YdeP is a bacterial protein, and the binder designed against it here was a nanobody.

Target sequence: MRYIGGKWKAVILIHLIEKKRYNELRKELPMVTERTISLQLKELEEDGLIIRTVHTDKPPLKVEYELTDFGKTLIPLLMNIAQWGKETAEKQDRISVAVGQ

Starting nanobody: QVQLVESGGGLVQAGGSLRLSCAASRRDGIIFSTAWFRQAPGKEREFVAKIIWVLDSTTYGDSVKGRFTISRDNAEYLVYLQMDSLKPEDTAVYYCAALDLKPGYGSYDTYKYWGQGTQVTVSS

Co-folded model of the target and the binder:
Amino acid sequence: MRYIGGKWKAVILIHLIEKKRYNELRKELPMVTERTISLQLKELEEDGLIIRTVHTDKPPLKVEYELTDFGKTLIPLLMNIAQWGKETAEKQDRISVAVGQ
Amino acid sequence: QVQLVESGGGLVQAGGSLRLSCAASRRDGIIFSTAWFRQAPGKEREFVAKIIWVLDSTTYGDSVKGRFTISRDNAEYLVYLQMDSLKPEDTAVYYCAALDLKPGYGSYDTYKYWGQGTQVTVSS
Repeated sequence: MRYIGGKWKAVILIHLIEKKRYNELRKELPMVTERTISLQLKELEEDGLIIRTVHTDKPPLKVEYELTDFGKTLIPLLMNIAQWGKETAEKQDRISVAVGQ
Repeated sequence: QVQLVESGGGLVQAGGSLRLSCAASRRDGIIFSTAWFRQAPGKEREFVAKIIWVLDSTTYGDSVKGRFTISRDNAEYLVYLQMDSLKPEDTAVYYCAALDLKPGYGSYDTYKYWGQGTQVTVSS
């Protein structure tokens, strides 16, 4: 359970490198339930990694999310972890194909 | 400094298909995402599709979901937009755009690099 939540936190942070509205984030993560996204966003905000901004100039309300300055310090690490995982999966696919023959 | 070049536009009948390509000819940073936008005469620019490179995450605008597919070629650093079931309403200039990561903590709330655009015309 904890790792699934942790897994989505890193993915959510990468998606928030580009500031976006809640509905836009939902469209980018259709495999994640609304409940899970909302919980993870709340925890990321509590940890000081993201900022939630409510725009009230005119209904309907627009809620935007973006990385804090602290959250932005994670970008190089997140990109390196994602790139390493991608390269590792590609190597494993090639090894699996060769062995399976 | 990223330079983007679109190709593959043209004239097609309604119900037909086209495949657009976007190539980065020079890159000084890491491309975070590549997106397609379109602009019809007299209308505002409209989001069409996006891919986040490191995640292979794809996202589509509501008007094209189910008909268009964005993809990429790892070996060539190319992004494609496969457009199926085309309608006259899809007629527009299609632009590819890139959001790159530069050293430091700059703003990432808008696409910085844009291609010159390629015309897609769908006749009825």

The site was largely helical, with a hydrophobic patch (target I14, I17, I75, P76, M79 and A82) bordered by H15 and charged residues including E18, K19, E28, K72 and K86. Both chains are numbered sequentially, without an antibody numbering scheme.

At the start, the nanobody's F32 in CDR1 lay against target I14, I17 and M79. In CDR2, I52, V54 and L55 provided further packing, and K50 formed salt bridges with target E18 and E28. CDR3 reached target E18 through L99, M79 through L101, and I17 through Y108.

All structures and binding effects described here were computed, and would need testing in the laboratory. Every substitution was in the nanobody, and each variant was compared with its parent, the best design up to that point.

## Variant 1: Y105P and Y111I

These CDR3 substitutions were expected to enhance affinity, and the variant became the parent. The tyrosines had only grazed target K72 and E18, and neither replacement made a steady contact. Binder L101 gained packing on target I17, while D109 lost its packing on K19. Proline may have favored a useful loop shape, but the contacts did not clearly explain the gain.

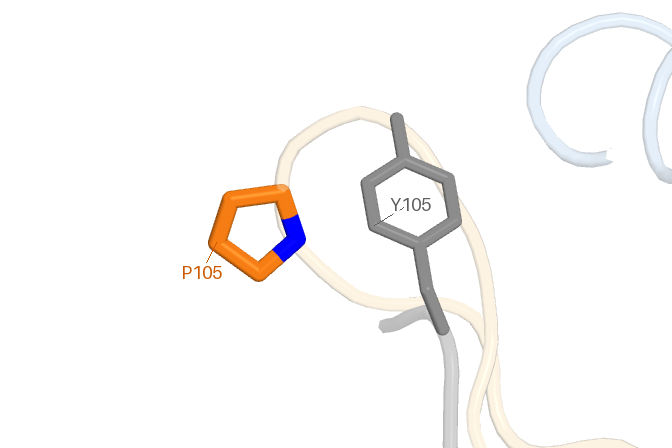
Y105P, with the old binder laid onto the new pose, the old side chain gray and the new one orange; target residues, blue in other close-ups, are too distant to be drawn. Only one of the repeated predictions is pictured each time, with dashes for its possible hydrogen bonds; the text counts only contacts that most of the models share.

## Variant 2: V54A and T59Q

Predicted affinity fell with this CDR2 pair. Valine had packed against target M79, A82 and Q83, whereas the smaller alanine reached only M79. Glutamine loosened the contact that threonine had made with target E28, and binder K50 lost its salt bridge to E18. Any of these losses could have contributed.

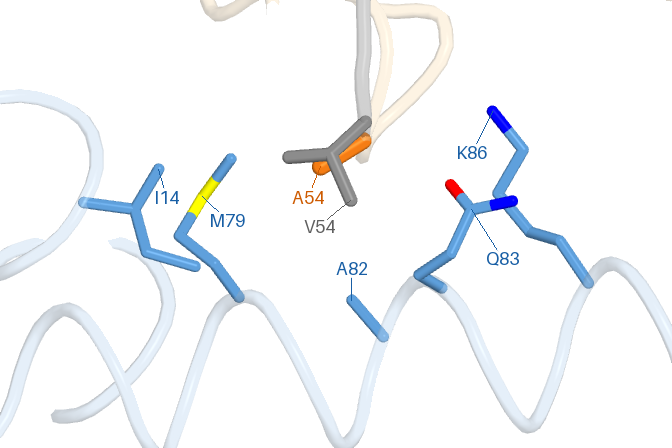
V54A with target I14, M79, A82, Q83 and K86.

## Variant 3: I52L and L101R

The variant carrying I52L in CDR2 and L101R in CDR3 ranked far lower. Leucine at 52 still packed on target H15, but arginine gave up L101's contacts with target I17 and M79, a greasy surface presumably ill suited to a charge. Binder F32 also shifted from target I14 to I75, and a new salt bridge from D109 to target K72 did not compensate.

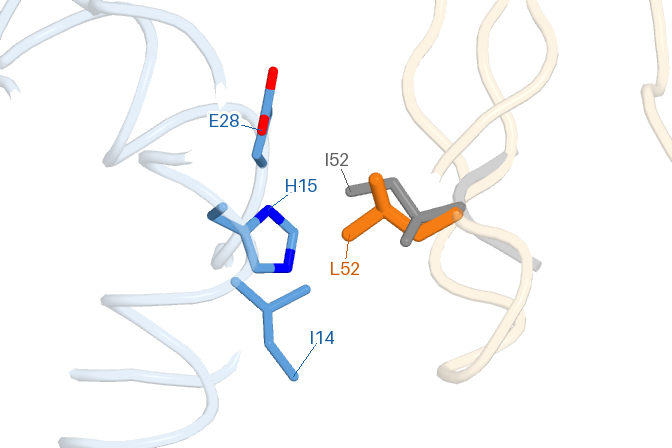
I52L with target I14, H15 and E28.

## Variant 4: F32P and S57L

Together, F32P in CDR1 and S57L in CDR2 were predicted to be very harmful. No reliable binding mode emerged. S57 had only brushed target H15 and E28, so the likelier cause was the loss of the F32 ring from target I14, I17 and M79, with proline also constraining the backbone.

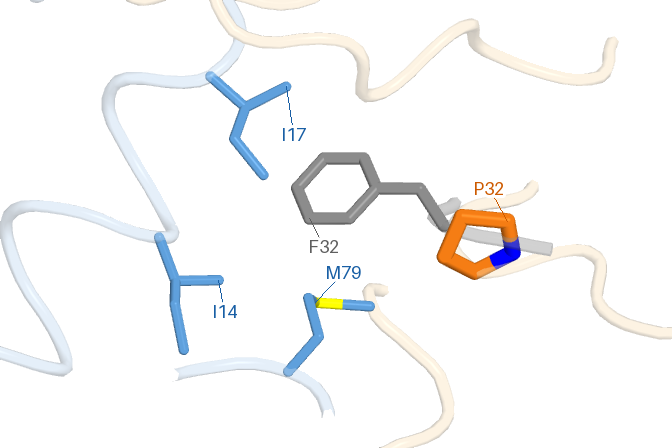
F32P with target I14, I17 and M79, the variant laid onto the parent's pose.

## Variant 5: F32V and L55F

This CDR1 and CDR2 combination was expected to reduce affinity. V32 retained only target I17, suggesting that a small hydrophobic residue could not span the patch, although binder I30 picked up M79. F55 kept target I14 but exchanged H15 for V11, and the salt bridge from binder K50 to E18 disappeared.

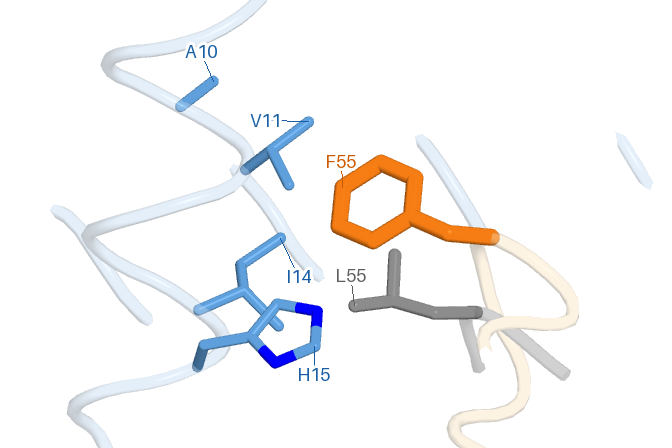
L55F with target A10, V11, I14 and H15.

## Variant 6: L99V and K112Y

With these CDR3 substitutions, predicted affinity rose, giving a new parent. Valine preserved the packing on target E18. K112 had scarcely reached E18, whereas tyrosine hydrogen-bonded to the backbone of target K19. Binder F32 also gained packing on E18, and S33 a hydrogen bond to it. Better engagement of this target loop plausibly outweighed the loss of W53's backbone hydrogen bond to target K86 and Y108's packing on K72.

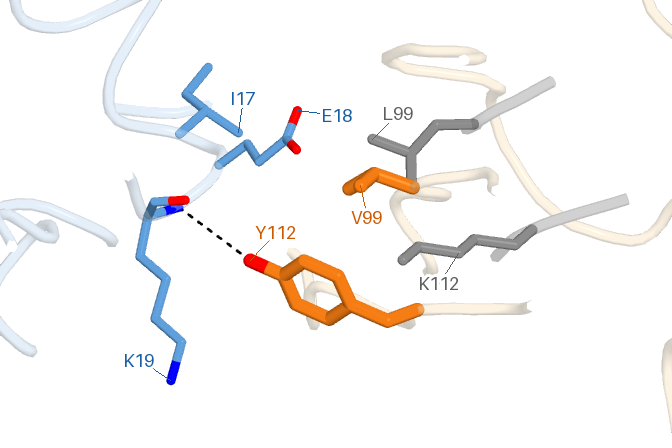
L99V and K112Y with target I17, E18 and K19.

## Variant 7: Y108H and Y112V

Replacing these CDR3 tyrosines was predicted to be harmful. Histidine still lay against target I75 and P76, though with a smaller, more polar ring. Valine, which has no side-chain hydrogen-bonding group, lost the bond to the target K19 backbone, the more evident cost.

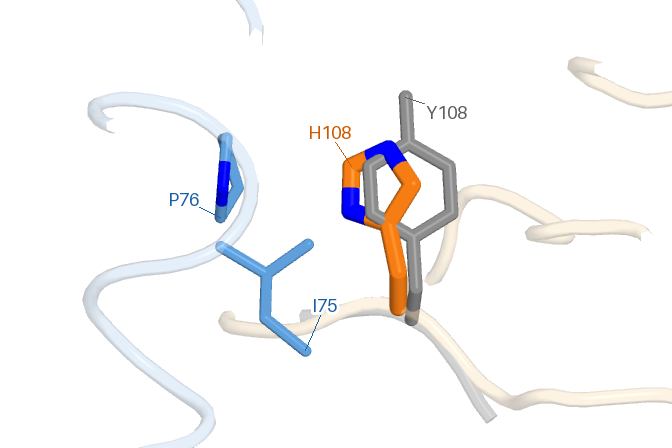
Y108H with target I75 and P76.

## Variant 8: L101E and Y112H

Predicted affinity fell sharply with this CDR3 pair, and the complex could not be modelled with confidence. Glutamate put a charge where leucine had covered target I17 and M79, echoing the arginine in variant 3. Histidine simultaneously removed the tyrosine that bonded to target K19, so the cause may have been shared.

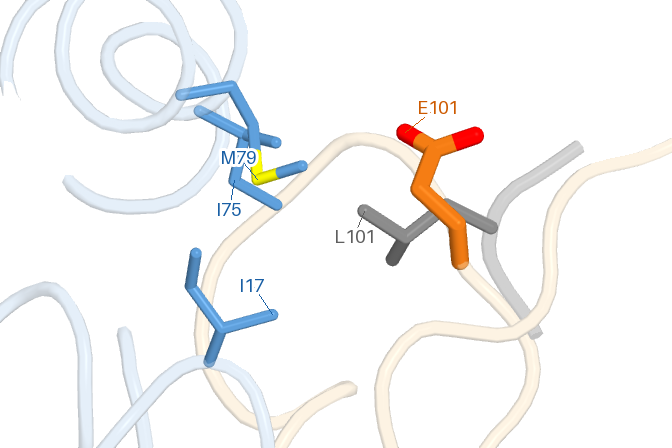
L101E with target I17, I75 and M79, the variant laid onto the parent's pose.

## Variant 9: S33I and S107T

Combining S33I in CDR1 with S107T in CDR3 ranked far below the parent. Isoleucine packed on target E18 but could not replace serine's hydrogen bond to the carboxylate. At 107, the hydrogen bond moved from the backbone of target K72 to that of D69. Binder F32, L55 and T59 lost packing on target E18, H15 and K27, respectively, suggesting a wider shift that new contacts elsewhere did not offset.

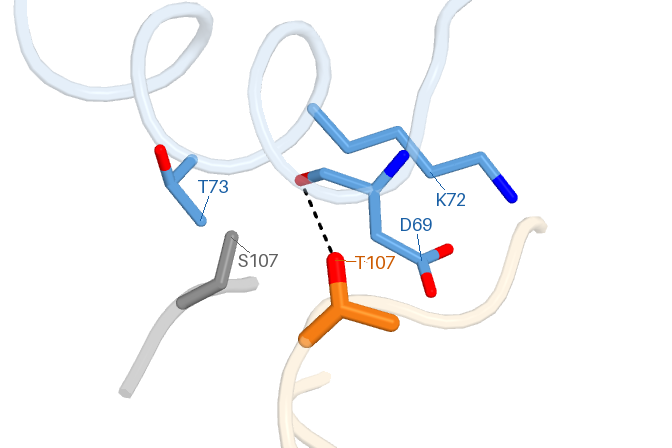
S107T with target D69, K72 and T73, the old binder laid onto the new pose.

## Variant 10: L101I and Y112H

These CDR3 changes were expected to reduce affinity. Isoleucine kept the packing on target I17 and M79, but the shorter histidine lost tyrosine's bond to target K19. Binder F32, S33 and K50 all lost their interactions with target E18, although W53 and Y108 gained hydrogen bonds. Variant 8 shared Y112H and fared much worse, supporting a preference for a hydrophobic residue over glutamate at 101.

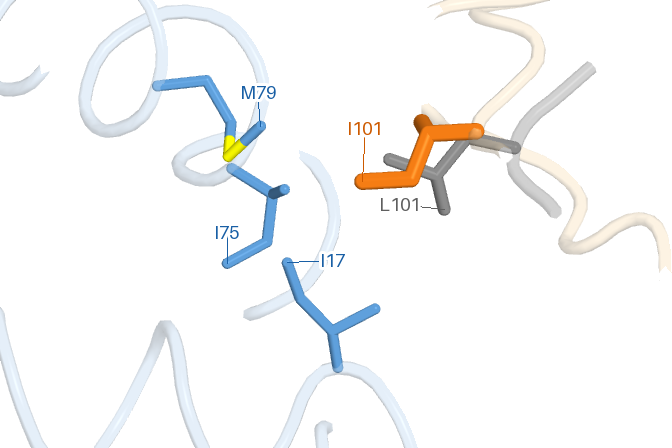
L101I with target I17, I75 and M79.

## Variant 11: I52L and Y108Q

Pairing I52L in CDR2 with Y108Q in CDR3 was predicted to be strongly harmful. Glutamine abandoned the hydrophobic surface of target I75 and P76 and only skimmed D69 and K72. L52 stayed on target H15, but binder L55 lost its contact there. The missing ring was a plausible cause, though I52L had now appeared in two poor variants.

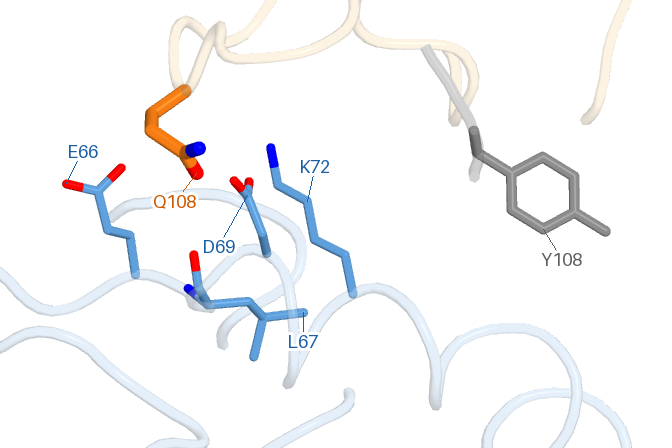
Y108Q with target E66, L67, D69 and K72, the old binder laid onto the new pose.

## Variant 12: S33G and S57R

S33G in CDR1 and S57R in CDR2 were expected to reduce affinity greatly. The nanobody found no convincing placement. Glycine removed the hydroxyl that bonded to target E18, while arginine added bulk and charge where serine had just touched target H15. Either could have been responsible.

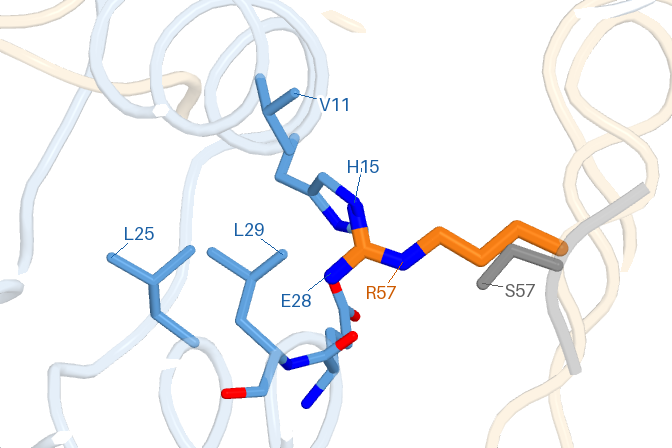
S57R with target V11, H15, L25, E28 and L29, the variant laid onto the parent's pose.

## Variant 13: W53Q, D100L, S107G and I111Y

This set, W53Q in CDR2 and the rest in CDR3, ranked higher and was carried forward. Tryptophan had been only marginally in contact with target K86, and with glutamine the backbone hydrogen bond to it returned. Glycine gave up serine's bond to the target K72 backbone, which therefore seemed dispensable. Positions 100 and 111 had no steady target contact before or after, and no single substitution could be credited.

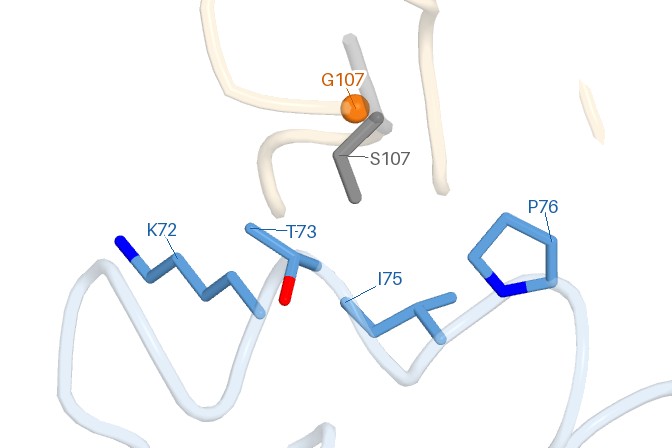
S107G with target K72, T73, I75 and P76.

## Variant 14: S33E and Y112F

Predicted affinity fell steeply with S33E in CDR1 and Y112F in CDR3. No dependable pose was obtained. The pair removed the hydroxyls from residues that had bonded to target E18 and the K19 backbone, and the new glutamate probably also repelled E18.

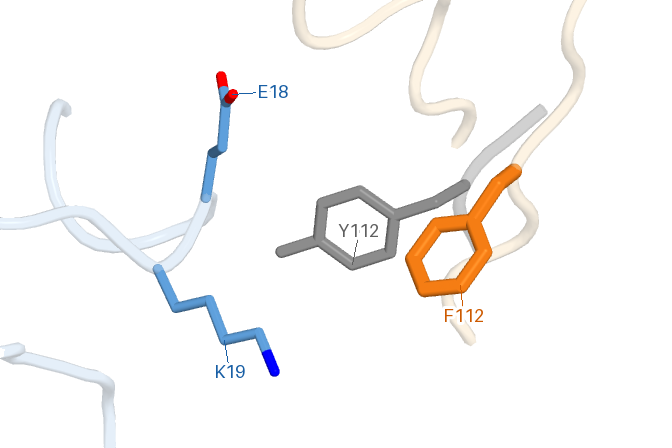
Y112F with target E18 and K19, the variant laid onto the parent's pose.

## Variant 15: F32D and G106Y

The variant with F32D in CDR1 and G106Y in CDR3 ranked much lower. Its binding mode was again unresolved. Aspartate was a poor chemical match for a ring that had covered target I14, I17, M79 and the acidic E18. Tyrosine may also have crowded target K72 and T73, which glycine had lightly touched.

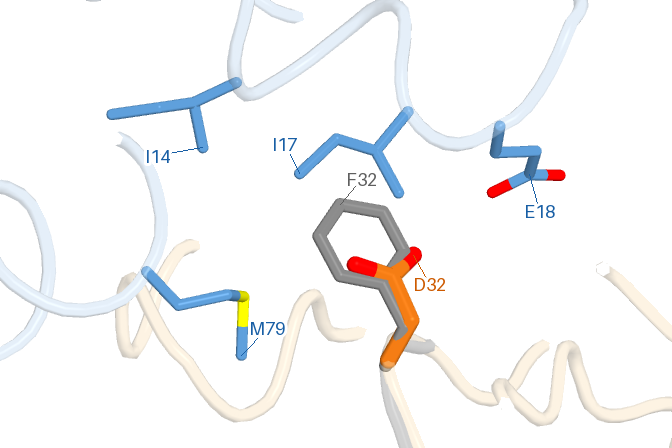
F32D with target I14, I17, E18 and M79, the variant laid onto the parent's pose.

## Variant 16: D28T, S57T, V99F and K102S

These substitutions, spread across all three CDRs, were predicted to be harmless but no improvement, so the parent was retained. Positions 28 and 102 made no steady contact either way, and threonine at 57 remained peripheral, near target E28. F99 added target I17 to valine's contact with E18, but binder T110 lost I17, and I52 moved from target H15 to E28. Gains and losses apparently balanced.

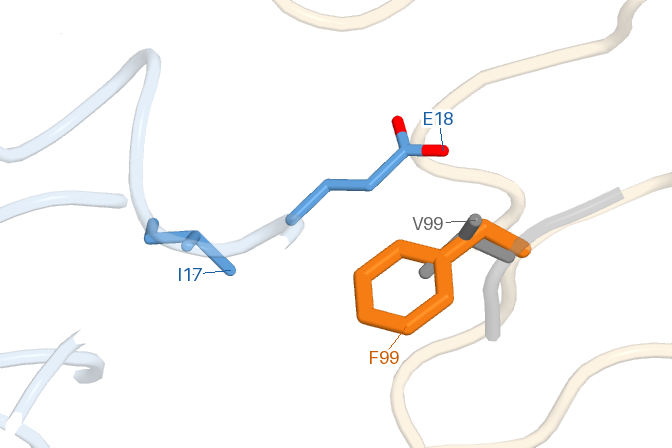
V99F with target I17 and E18.

## Variant 17: V54Y and D56Q

This CDR2 pair was predicted to be markedly harmful. Glutamine kept aspartate's packing on target K86 and replaced a like-charge approach to E90 with a hydrogen bond, which looked favorable. Tyrosine, however, retained only M79 of valine's target partners, as alanine had, and binder I52 and T59 lost their packing on target H15 and K27. The large ring may have displaced the loop.

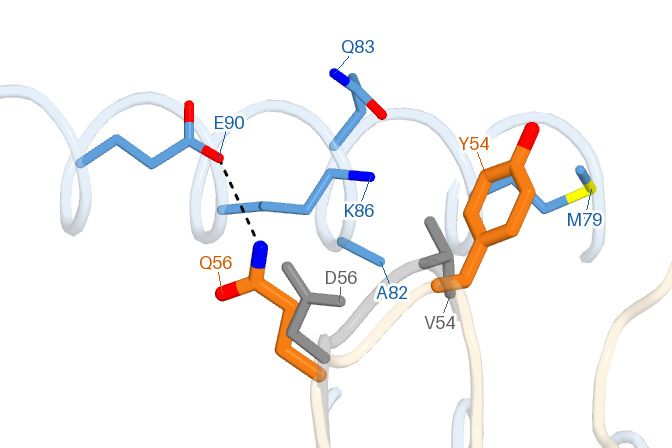
V54Y and D56Q with target M79, A82, Q83, K86 and E90.

## Variant 18: I52V and Y112F

With I52V in CDR2 and Y112F in CDR3, predicted affinity fell substantially. The shorter valine no longer packed on target H15. Phenylalanine, lacking the hydroxyl, lost the bond to the target K19 backbone, and binder T110 came away from target I17. Both substitutions removed an interaction, so their effects could not be separated.

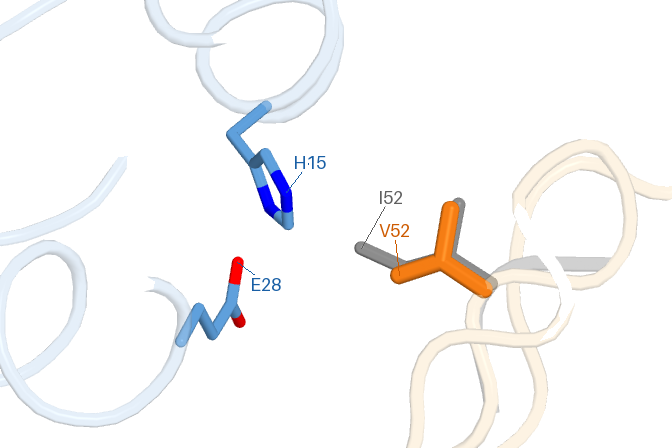
I52V with target H15 and E28.

## The resulting design

The best design was variant 13, which differed from the start by W53Q, L99V, D100L, Y105P, S107G and K112Y, position 111 having returned to tyrosine. It ranked far above the starting nanobody, with a predicted interface of moderate confidence.

Final nanobody: QVQLVESGGGLVQAGGSLRLSCAASRRDGIIFSTAWFRQAPGKEREFVAKIIQVLDSTTYGDSVKGRFTISRDNAEYLVYLQMDSLKPEDTAVYYCAAVLLKPGPGGYDTYYYWGQGTQVTVSS

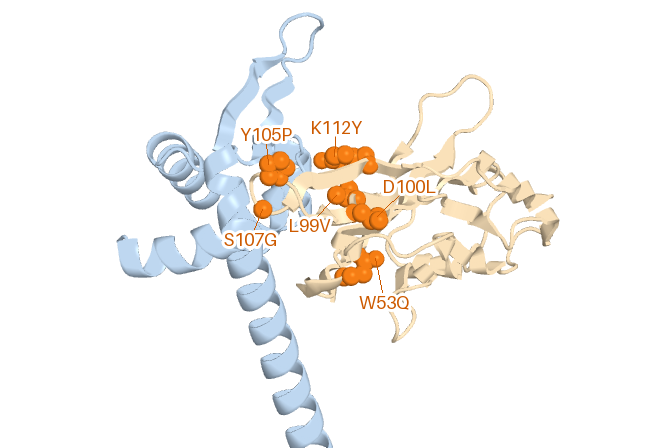
The final complex, with the target pale blue, the nanobody pale orange and the side chains that differ from the start as orange spheres.

Although substitutions were never tested alone, the predictions favored well-fitted hydrophobic coverage of the target's helices. That meant binder F32 across target I14, I17 and M79, L101 on I17 and M79, and Y108 on I75 and P76. In CDR2, they favored medium-sized aliphatic residues, with I52 and L55 against target H15 and V54 against M79, A82 and Q83.

At the polar edge, they favored a small hydroxyl-bearing residue at binder 33 for target E18, tyrosine at 112 for the K19 backbone, and keeping the salt bridges from K50 to target E18 and E28. Binder position 99 accommodated hydrophobic residues of several sizes. The changes to avoid, on these predictions, were charge at binder 32 or 101, loss of the ring at 32 or 108, loss of the hydroxyl at 33 or 112, replacement of I52, a much smaller or larger residue at 54, and bulk at 57.